Substitutions in a nanobody designed against a Salmonella alpha amylase domain protein

The target is an alpha amylase C-terminal domain-containing protein from Salmonella enterica, possibly just one domain of it: SNCIAFSRSGTEENPGCVVVLSNGDDGEKTLLLGDNYANKTWRDFLGNRNEHVVTNDQGEATFFCNAGSVSVWVIEDV

The starting nanobody, numbered sequentially along its chain, is: QVQLQESGGGLVQAGGSLRLSCAASGNISRLLLMGWYRQAPGKEREFVAAIFDDGITYYADSVKGRFTISRDNAKNTVYLQMNSLKPEDTAVYYCASRNLGYWGQGTQVTVSS

The two are predicted to dock like this:
């Protein structure tokens, strides 16, 4: 199966998101998003996944997607 | 922070229709992703529909074919057309942008049998 992930760039007023797609089994991808995205908590906007994802000091984290599906990860503003 | 204002809710009989609106406060900047969630009494908030700025949409299975999300990017406004409403659609509907930490007061939709 194949899993792809990409980020859609944001602006100061409209932060980016991470999209993960799977054309087969459950998928995961690790992305390095950079310093501007360090230590952020992300949730799946579509609700297909219920876990939080937290980017480390370098803005890196692993994002997941259910089999044959899509997740759209956005920063949880607290 | 993004400020979102929902409107258009109300009381409607089963089988009826309502159109919700959500206006994002700000200048002419385009929000990448907007969507709707709902929360019925005693239940967890659940995803309803989402739309990217390029028009790609996503729907929860429970509303596919009945609800349509659309947007006016010039106004940073998203709409939810709700047709064939069922009592199970009764909930407070919340608009969301990319930042899931902020929710307005929501708009109540009540569907009577």
């Amino acid at each position: 199966s194949n899993c792809i992930a990409f980020s859609r760039s944001g602006t100061e007023e409209n932060p980016g998101c991470v999209v993960v797609l799977s054309n087969g089994d459950d998928g995961e991808k690790t992305l390095l998003l950079g310093d501007n995205y360090a230590n952020k908590t992300w949730r799946d906007f579509l609700g297909n996944r219920n876990e939080h994802v937290v980017t480390n000091d370098q803005g890196e984290a692993t994002f997941f997607c259910n089999a044959g599906s899509v997740s759209v990860w956005v920063i949880e503003d607290v | 922070q993004v400020q979102l204002q929902e409107s258009g809710g109300g009381l409607v009989q089963a089988g009826g229709s309502l159109r919700l609106s959500c206006a994002a406060s700000g200048n002419i900047s385009r929000l990448l992703l907007m969507g709707w969630y709902r929360q019925a009494p005693g239940k967890e908030r659940e995803f309803v529909a989402a739309i990217f700025d390029d028009g790609i949409t996503y729907y929860a299975d429970s509303v596919k074919g009945r609800f349509t999300i659309s947007r006016d990017n010039a106004k940073n406004t998203v709409y939810l057309q709700m047709n064939s409403l069922k009592p199970e659609d009764t909930a407070v509907y919340y608009c969301a942008s990319r930042n899931l930490g902020y929710w307005g007061q929501g708009t109540q939709v009540t569907v009577s049998s």

None of these binders has been made or tested, so all structures and binding effects are predictions.

Will R98T let the binder engage the target more strongly? Prediction: No, much less strongly. In the starting design, Arg98 of CDR3 lies against the target's loop residues Pro15 and Gly16. With threonine, the binder cannot be placed reliably. A short, branched side chain may fail to reach that loop. The starting design remains the running best.

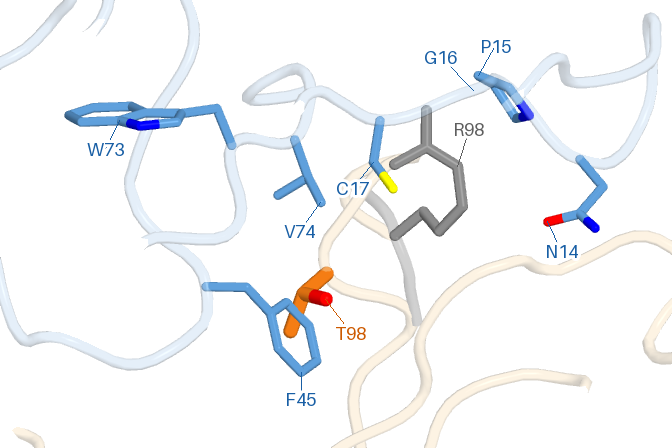
R98T is laid onto the earlier pose near target Pro15 and Gly16, with the old side chain gray, the new one orange and target residues blue. Here and below, any dashes link polar atoms that lie close in one sampled model; the description keeps to bonds found in a majority of the models.

What verdict describes the binding consequence of F52L? Prediction: Decline. Phe52 in CDR2 rests against the target's strand residues Arg8, Cys17 and Val72, while the mutant has no dependable binding position. Leucine is also hydrophobic but may cover this patch less well than a flat ring. The running best is unchanged.

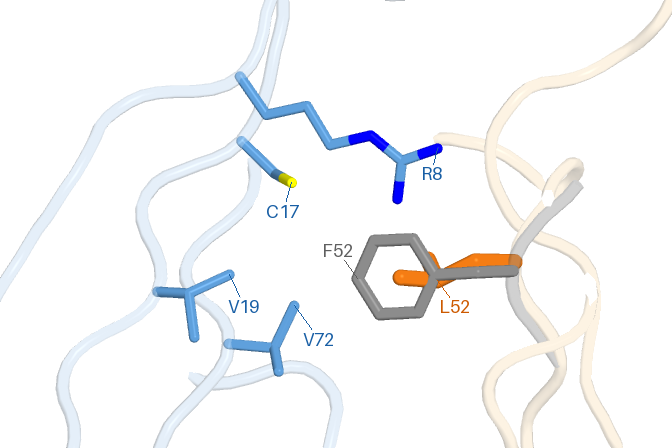
F52L is shown with target Arg8, Cys17, Val19 and Val72.

Would L33V make a stronger or a weaker candidate for binding? Prediction: Weaker, it seems. Leu33 in CDR1 contacts the target's Phe45, and valine does too, so the contacts alone do not explain the loss. The shorter side chain may fit less snugly. Leucine stays.

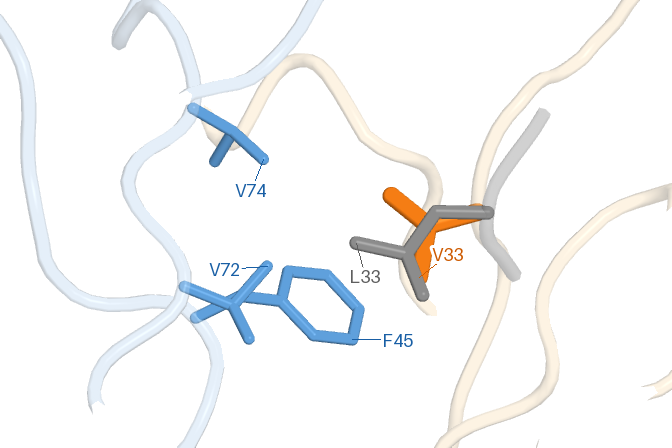
L33V is shown with target Phe45, Val72 and Val74.

Does L33G show enhanced affinity over the running best? Prediction: No, diminished. Glycine gives up most of the contact with the target's Phe45, and the binder shifts. Its Ser29, Arg30 and Leu32 gain contacts with target Asn14, Asp77 and Val74, respectively. However, its Tyr37 no longer lies against Phe45, and its Phe52 leaves target Arg8 and Cys17. The gains apparently cannot make up for this, and the substitution is dropped.

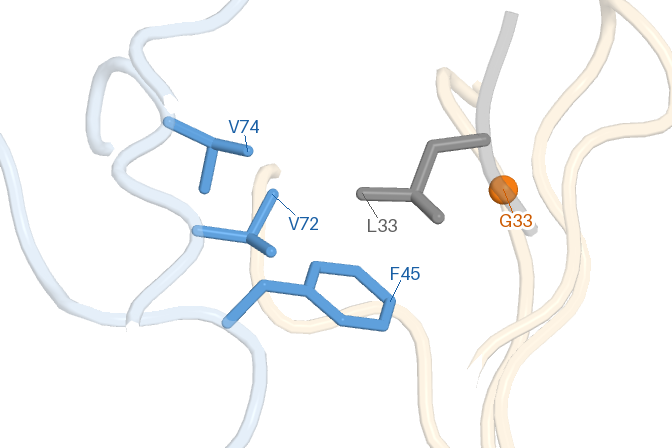
L33G is shown with target Phe45, Val72 and Val74.

What happens to binding if we go with R98L? Prediction: It gets much weaker. Where the binder's Arg98 meets target Pro15 and Gly16, leucine yields no trustworthy complex. A purely hydrophobic side chain may be a poor partner for the loop's polar backbone. Arginine stays.

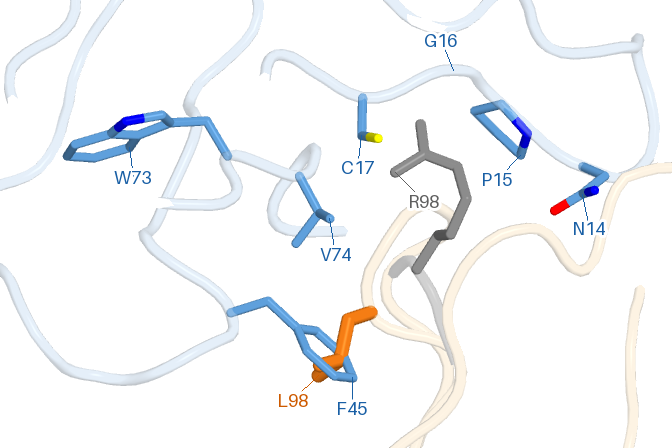
R98L is laid onto the earlier pose near target Asn14, Pro15 and Gly16.

What happens to binding in the D53W mutant? Prediction: It likely goes down sharply. Asp53 in CDR2 forms a salt bridge with the target's Arg8. Tryptophan removes the negative charge and adds bulk, either of which could explain why the mutant finds no convincing position. It is set aside.

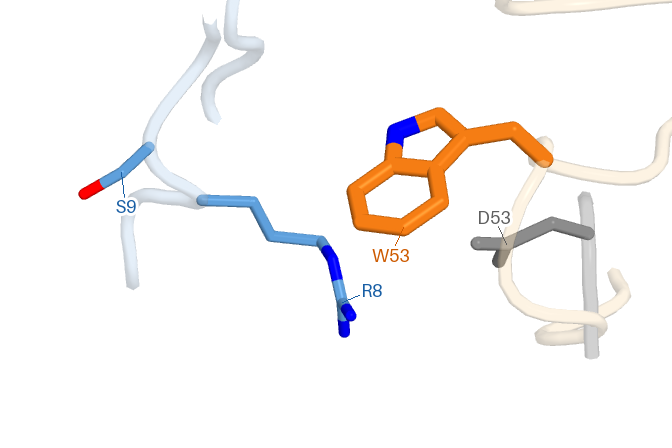
D53W is shown with target Arg8 and Ser9.

Will G35Y let the binder engage the target more strongly? Prediction: No, much less strongly. Gly35, at the end of CDR1, only brushes the target's Phe45, and the tyrosine mutant cannot be placed with confidence. Glycine probably leaves room for the target's ring, which tyrosine would crowd. Glycine stays.

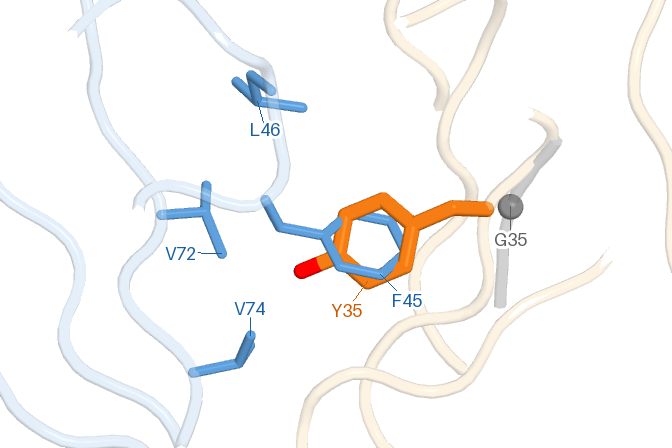
G35Y is laid onto the earlier pose near target Phe45 and Leu46.

What verdict describes the binding consequence of I28S? Prediction: None. Neither isoleucine nor serine at this CDR1 position keeps a consistent contact with the target, which probably explains why the two fare about equally. The running best keeps Ile28.

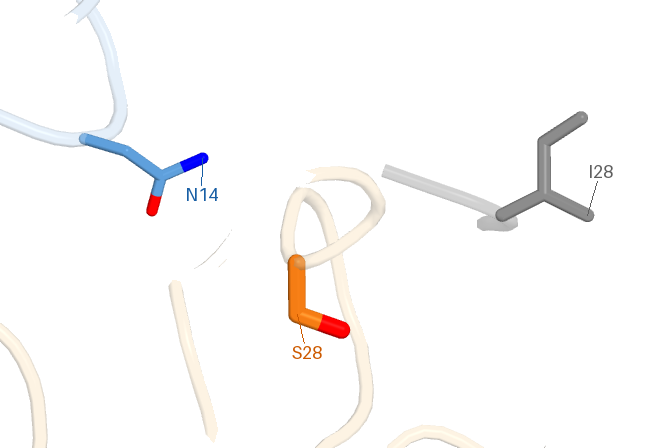
I28S is shown near target Asn14, with the old binder laid onto the new pose.

Would S97D make a stronger or a weaker candidate for binding? Prediction: Much weaker, it seems. Ser97 in CDR3 only grazes the target's Phe45, yet aspartate leaves the binding position uncertain. So slight a contact does not explain the loss, though a charge here might disturb the shape of CDR3. Serine stays.

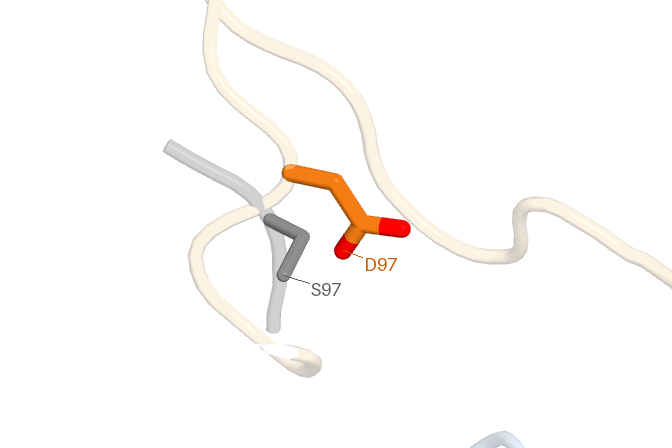
S97D is shown with no target residue close enough to be drawn.

Does L33I show enhanced affinity over the running best? Prediction: No, greatly diminished. The binder's Leu33 sits against target Phe45, but its isomer gives no reliable complex. Isoleucine branches closer to the backbone, which suggests that shape matters here as well as size and hydrophobicity. The starting design is still the running best.

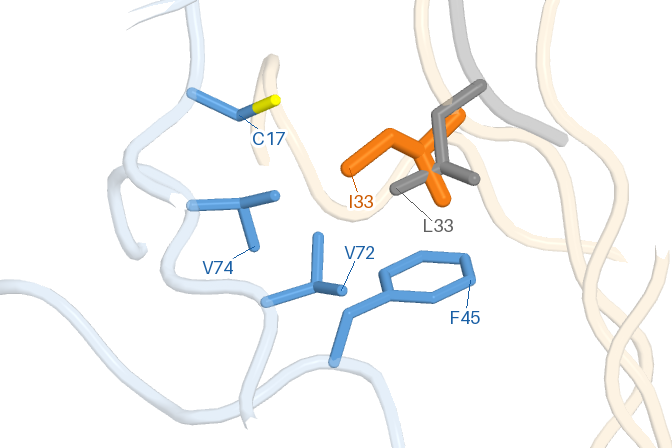
L33I is laid onto the earlier pose near target Cys17, Phe45, Val72 and Val74.

What happens to binding if we go with L31Y and R98Q together? Prediction: It improves. In CDR1, Tyr31 only skims the target's Asn14, as leucine did. In CDR3, Gln98 trades arginine's contact with target Gly16 for one with Val74, stays against Pro15 and hydrogen bonds to its backbone. An amide on a flexible side chain plausibly suits this loop, offering a bond that leucine cannot make and threonine may not reach. Neither substitution is tried alone, so the credit cannot be divided. Both enter the new running best.

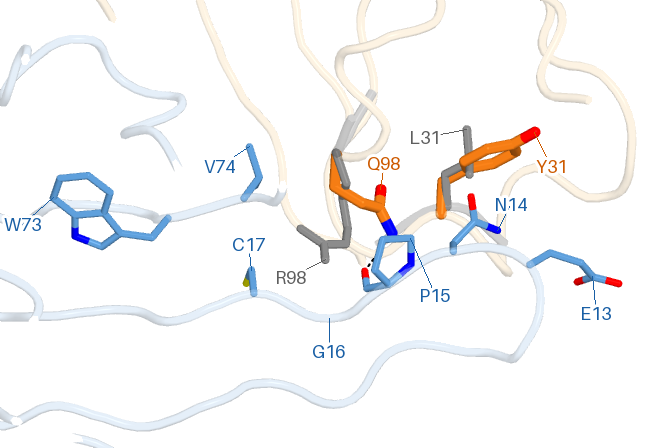
R98Q and L31Y are shown with target Asn14, Pro15, Gly16 and Val74.

What happens to binding in the G101T mutant? Prediction: It likely goes up. Gly101 in CDR3 hardly meets the target's Asp77, whereas threonine rests against it and hydrogen bonds to its backbone. This small polar residue appears to secure CDR3 near the end of the target chain. That seems to outweigh losses elsewhere, as the binder's Leu32 leaves target Gly16 and Cys17 and its Phe52 leaves target Arg8. Thr101 joins the running best.

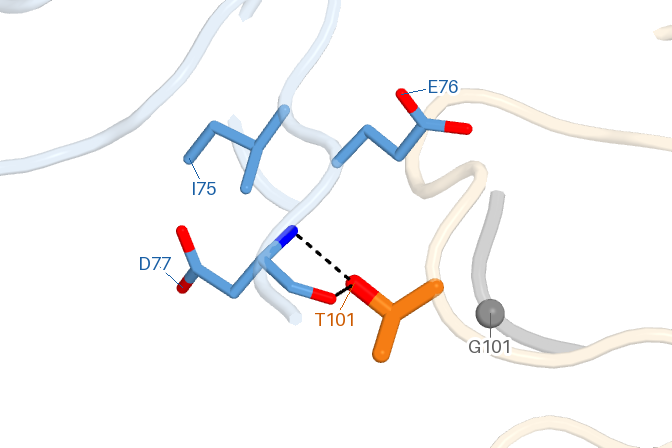
G101T is shown with target Ile75, Glu76 and Asp77.

Will D53S with A96K let the binder engage the target more strongly? Prediction: No, much less strongly. Serine at CDR2 position 53 cannot keep the salt bridge to the target's Arg8. Lysine at CDR3 position 96 loses most of alanine's contact with target Phe45. The binder's Leu100 also loses target Phe45, Val74 and its backbone hydrogen bond to Ile75. The missing salt bridge, a long charged residue at a hydrophobic site, or both could be responsible. Neither substitution is kept.

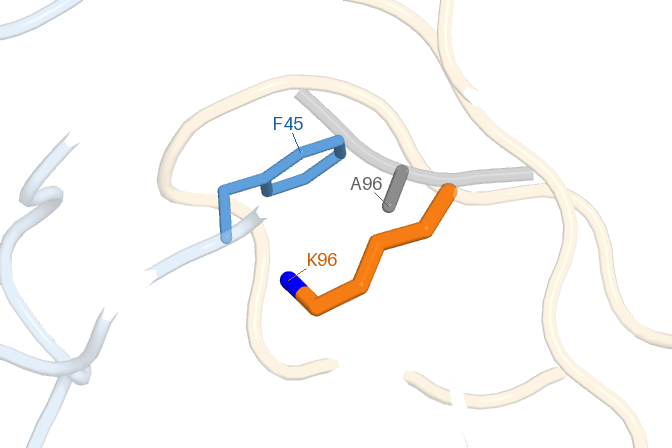
A96K is shown with target Phe45.

What verdict describes the binding consequence of L33F? Prediction: Decline. The binder's Phe33 keeps leucine's contact with target Phe45 and also reaches Cys17, Val72 and Val74. The broader contact does not account for the result, though the ring may be too bulky to sit comfortably. Leucine, which outperforms smaller, isomeric and larger replacements, stays.

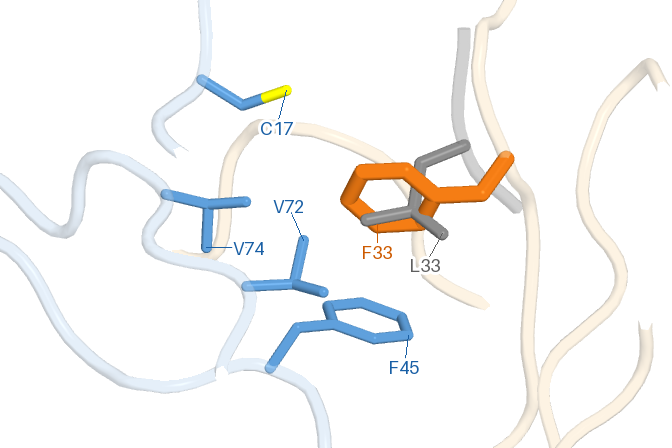
L33F is shown with target Cys17, Phe45, Val72 and Val74.

Would F52L with S97R make a stronger or a weaker candidate for binding? Prediction: Weaker, it seems. The binder's Phe52 contacts target Val72, but leucine holds no lasting contact. Its Arg97 only brushes target Glu13 and Phe45. Its Gln98 gains target Asn14, while its Thr101 loses the hydrogen bond to target Asp77. F52L was unfavorable alone on the starting design and probably contributes here, leaving the effect of S97R unclear. The running best is unchanged.

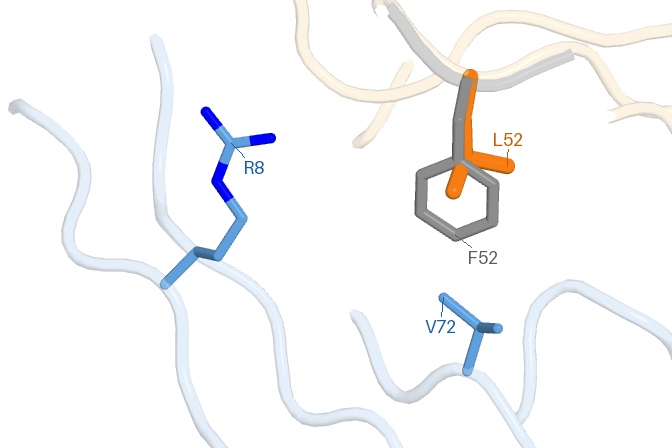
F52L is shown with target Arg8 and Val72.

Does F52Y with Y58F show enhanced affinity over the running best? Prediction: No, greatly diminished. These substitutions add a hydroxyl to one CDR2 ring and remove it from another. Tyr52 keeps the target's Val72 and adds Arg8, while Phe58 meets target Leu46 and Val70 just as tyrosine did. The contacts do not explain the drop, and it cannot be assigned to either substitution. Both are left behind.

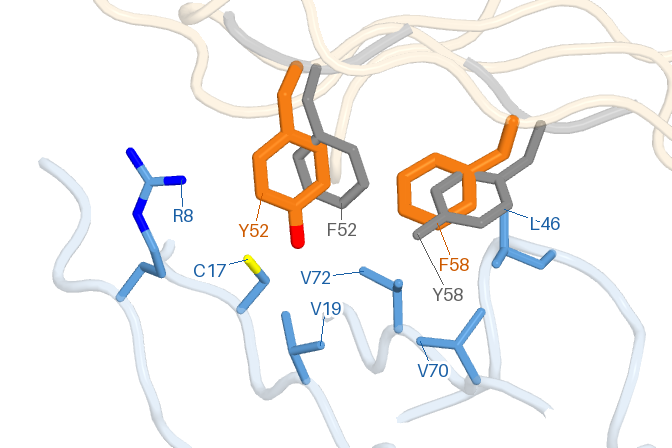
F52Y and Y58F are shown with target Arg8, Leu46, Val70 and Val72.

What happens to binding if we go with Q98H? Prediction: It gets much weaker. Histidine lies against the target's Asn14 and Pro15 and hydrogen bonds to Asn14, but gives up glutamine's bond to the Pro15 backbone. Although the binder's Leu32 regains target Cys17, its Leu100 loses target Glu76 and the backbone bond to Ile75, and its Thr101 loses the bond to Asp77. The rigid ring may pull the rest of CDR3 out of position. Glutamine stays.

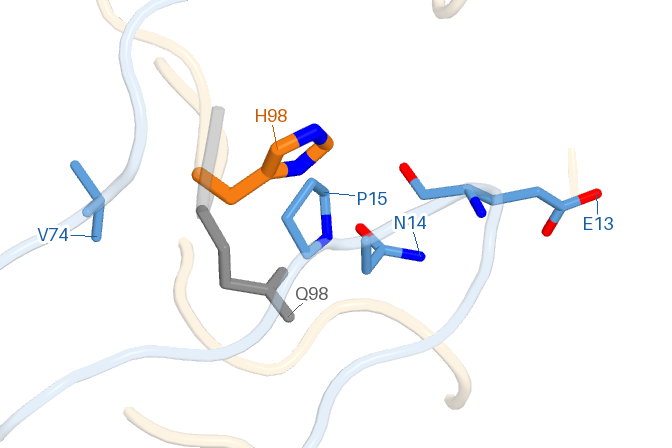
Q98H is shown with target Glu13, Asn14, Pro15 and Val74.

What happens to binding in the L32I mutant? Prediction: It likely goes up. Both leucine and isoleucine at this CDR1 position lie against the target's Arg8. The new contacts are elsewhere, with the binder's Val2 and Gln98 both settling against target Asn14. Isoleucine may adjust how the binder sits, though its own contact does not explain the gain. This mutant becomes the running best.

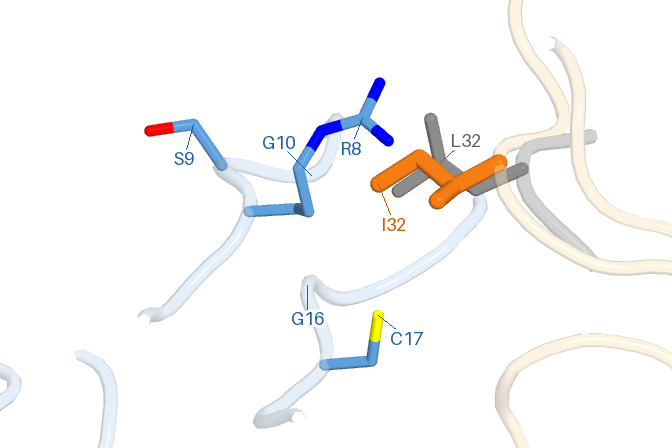
L32I is shown with target Arg8, Ser9, Gly16 and Cys17.

The overall best design carries L31Y, L32I, R98Q and G101T. It has a confidently modelled interface and is predicted to bind far better than the start. Its sequence is: QVQLQESGGGLVQAGGSLRLSCAASGNISRYILMGWYRQAPGKEREFVAAIFDDGITYYADSVKGRFTISRDNAKNTVYLQMNSLKPEDTAVYYCASQNLTYWGQGTQVTVSS

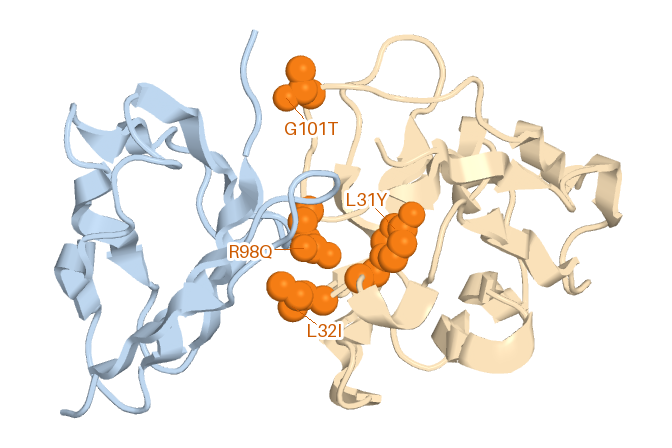
The final complex shows the target in pale blue, the binder in pale orange and the side chains that differ from the start as orange spheres.

The predictions favor a close hydrophobic fit around the target's Phe45, supplied by the binder's Leu33, Tyr37, Phe47, Ala50, Ala96 and Leu100, with Gly35 apparently leaving room. Tyr37 also hydrogen bonds to the Phe45 backbone. Alongside, they favor keeping the binder's aromatic Phe52 against target Val19 and Val72, and its Tyr58 against target Leu46 and Val70. At the target's Arg8, they favor an acidic residue at binder position 53 and isoleucine at 32.

Along CDR3, the predictions favor hydrogen bonds to the target's backbone: Gln98 to Pro15, Leu100 through its own backbone to Ile75, and Thr101 to Asp77. Gln98 also bonds to target Asn14, beside the binder's Tyr31. They argue against changing leucine's size or shape at binder position 33, adding bulk at 35 or 53, losing the ring at 52, placing aspartate at 97, or using threonine, leucine or histidine at 98. Lysine at 96 and arginine at 97 are suspect too, although each appears only alongside another substitution.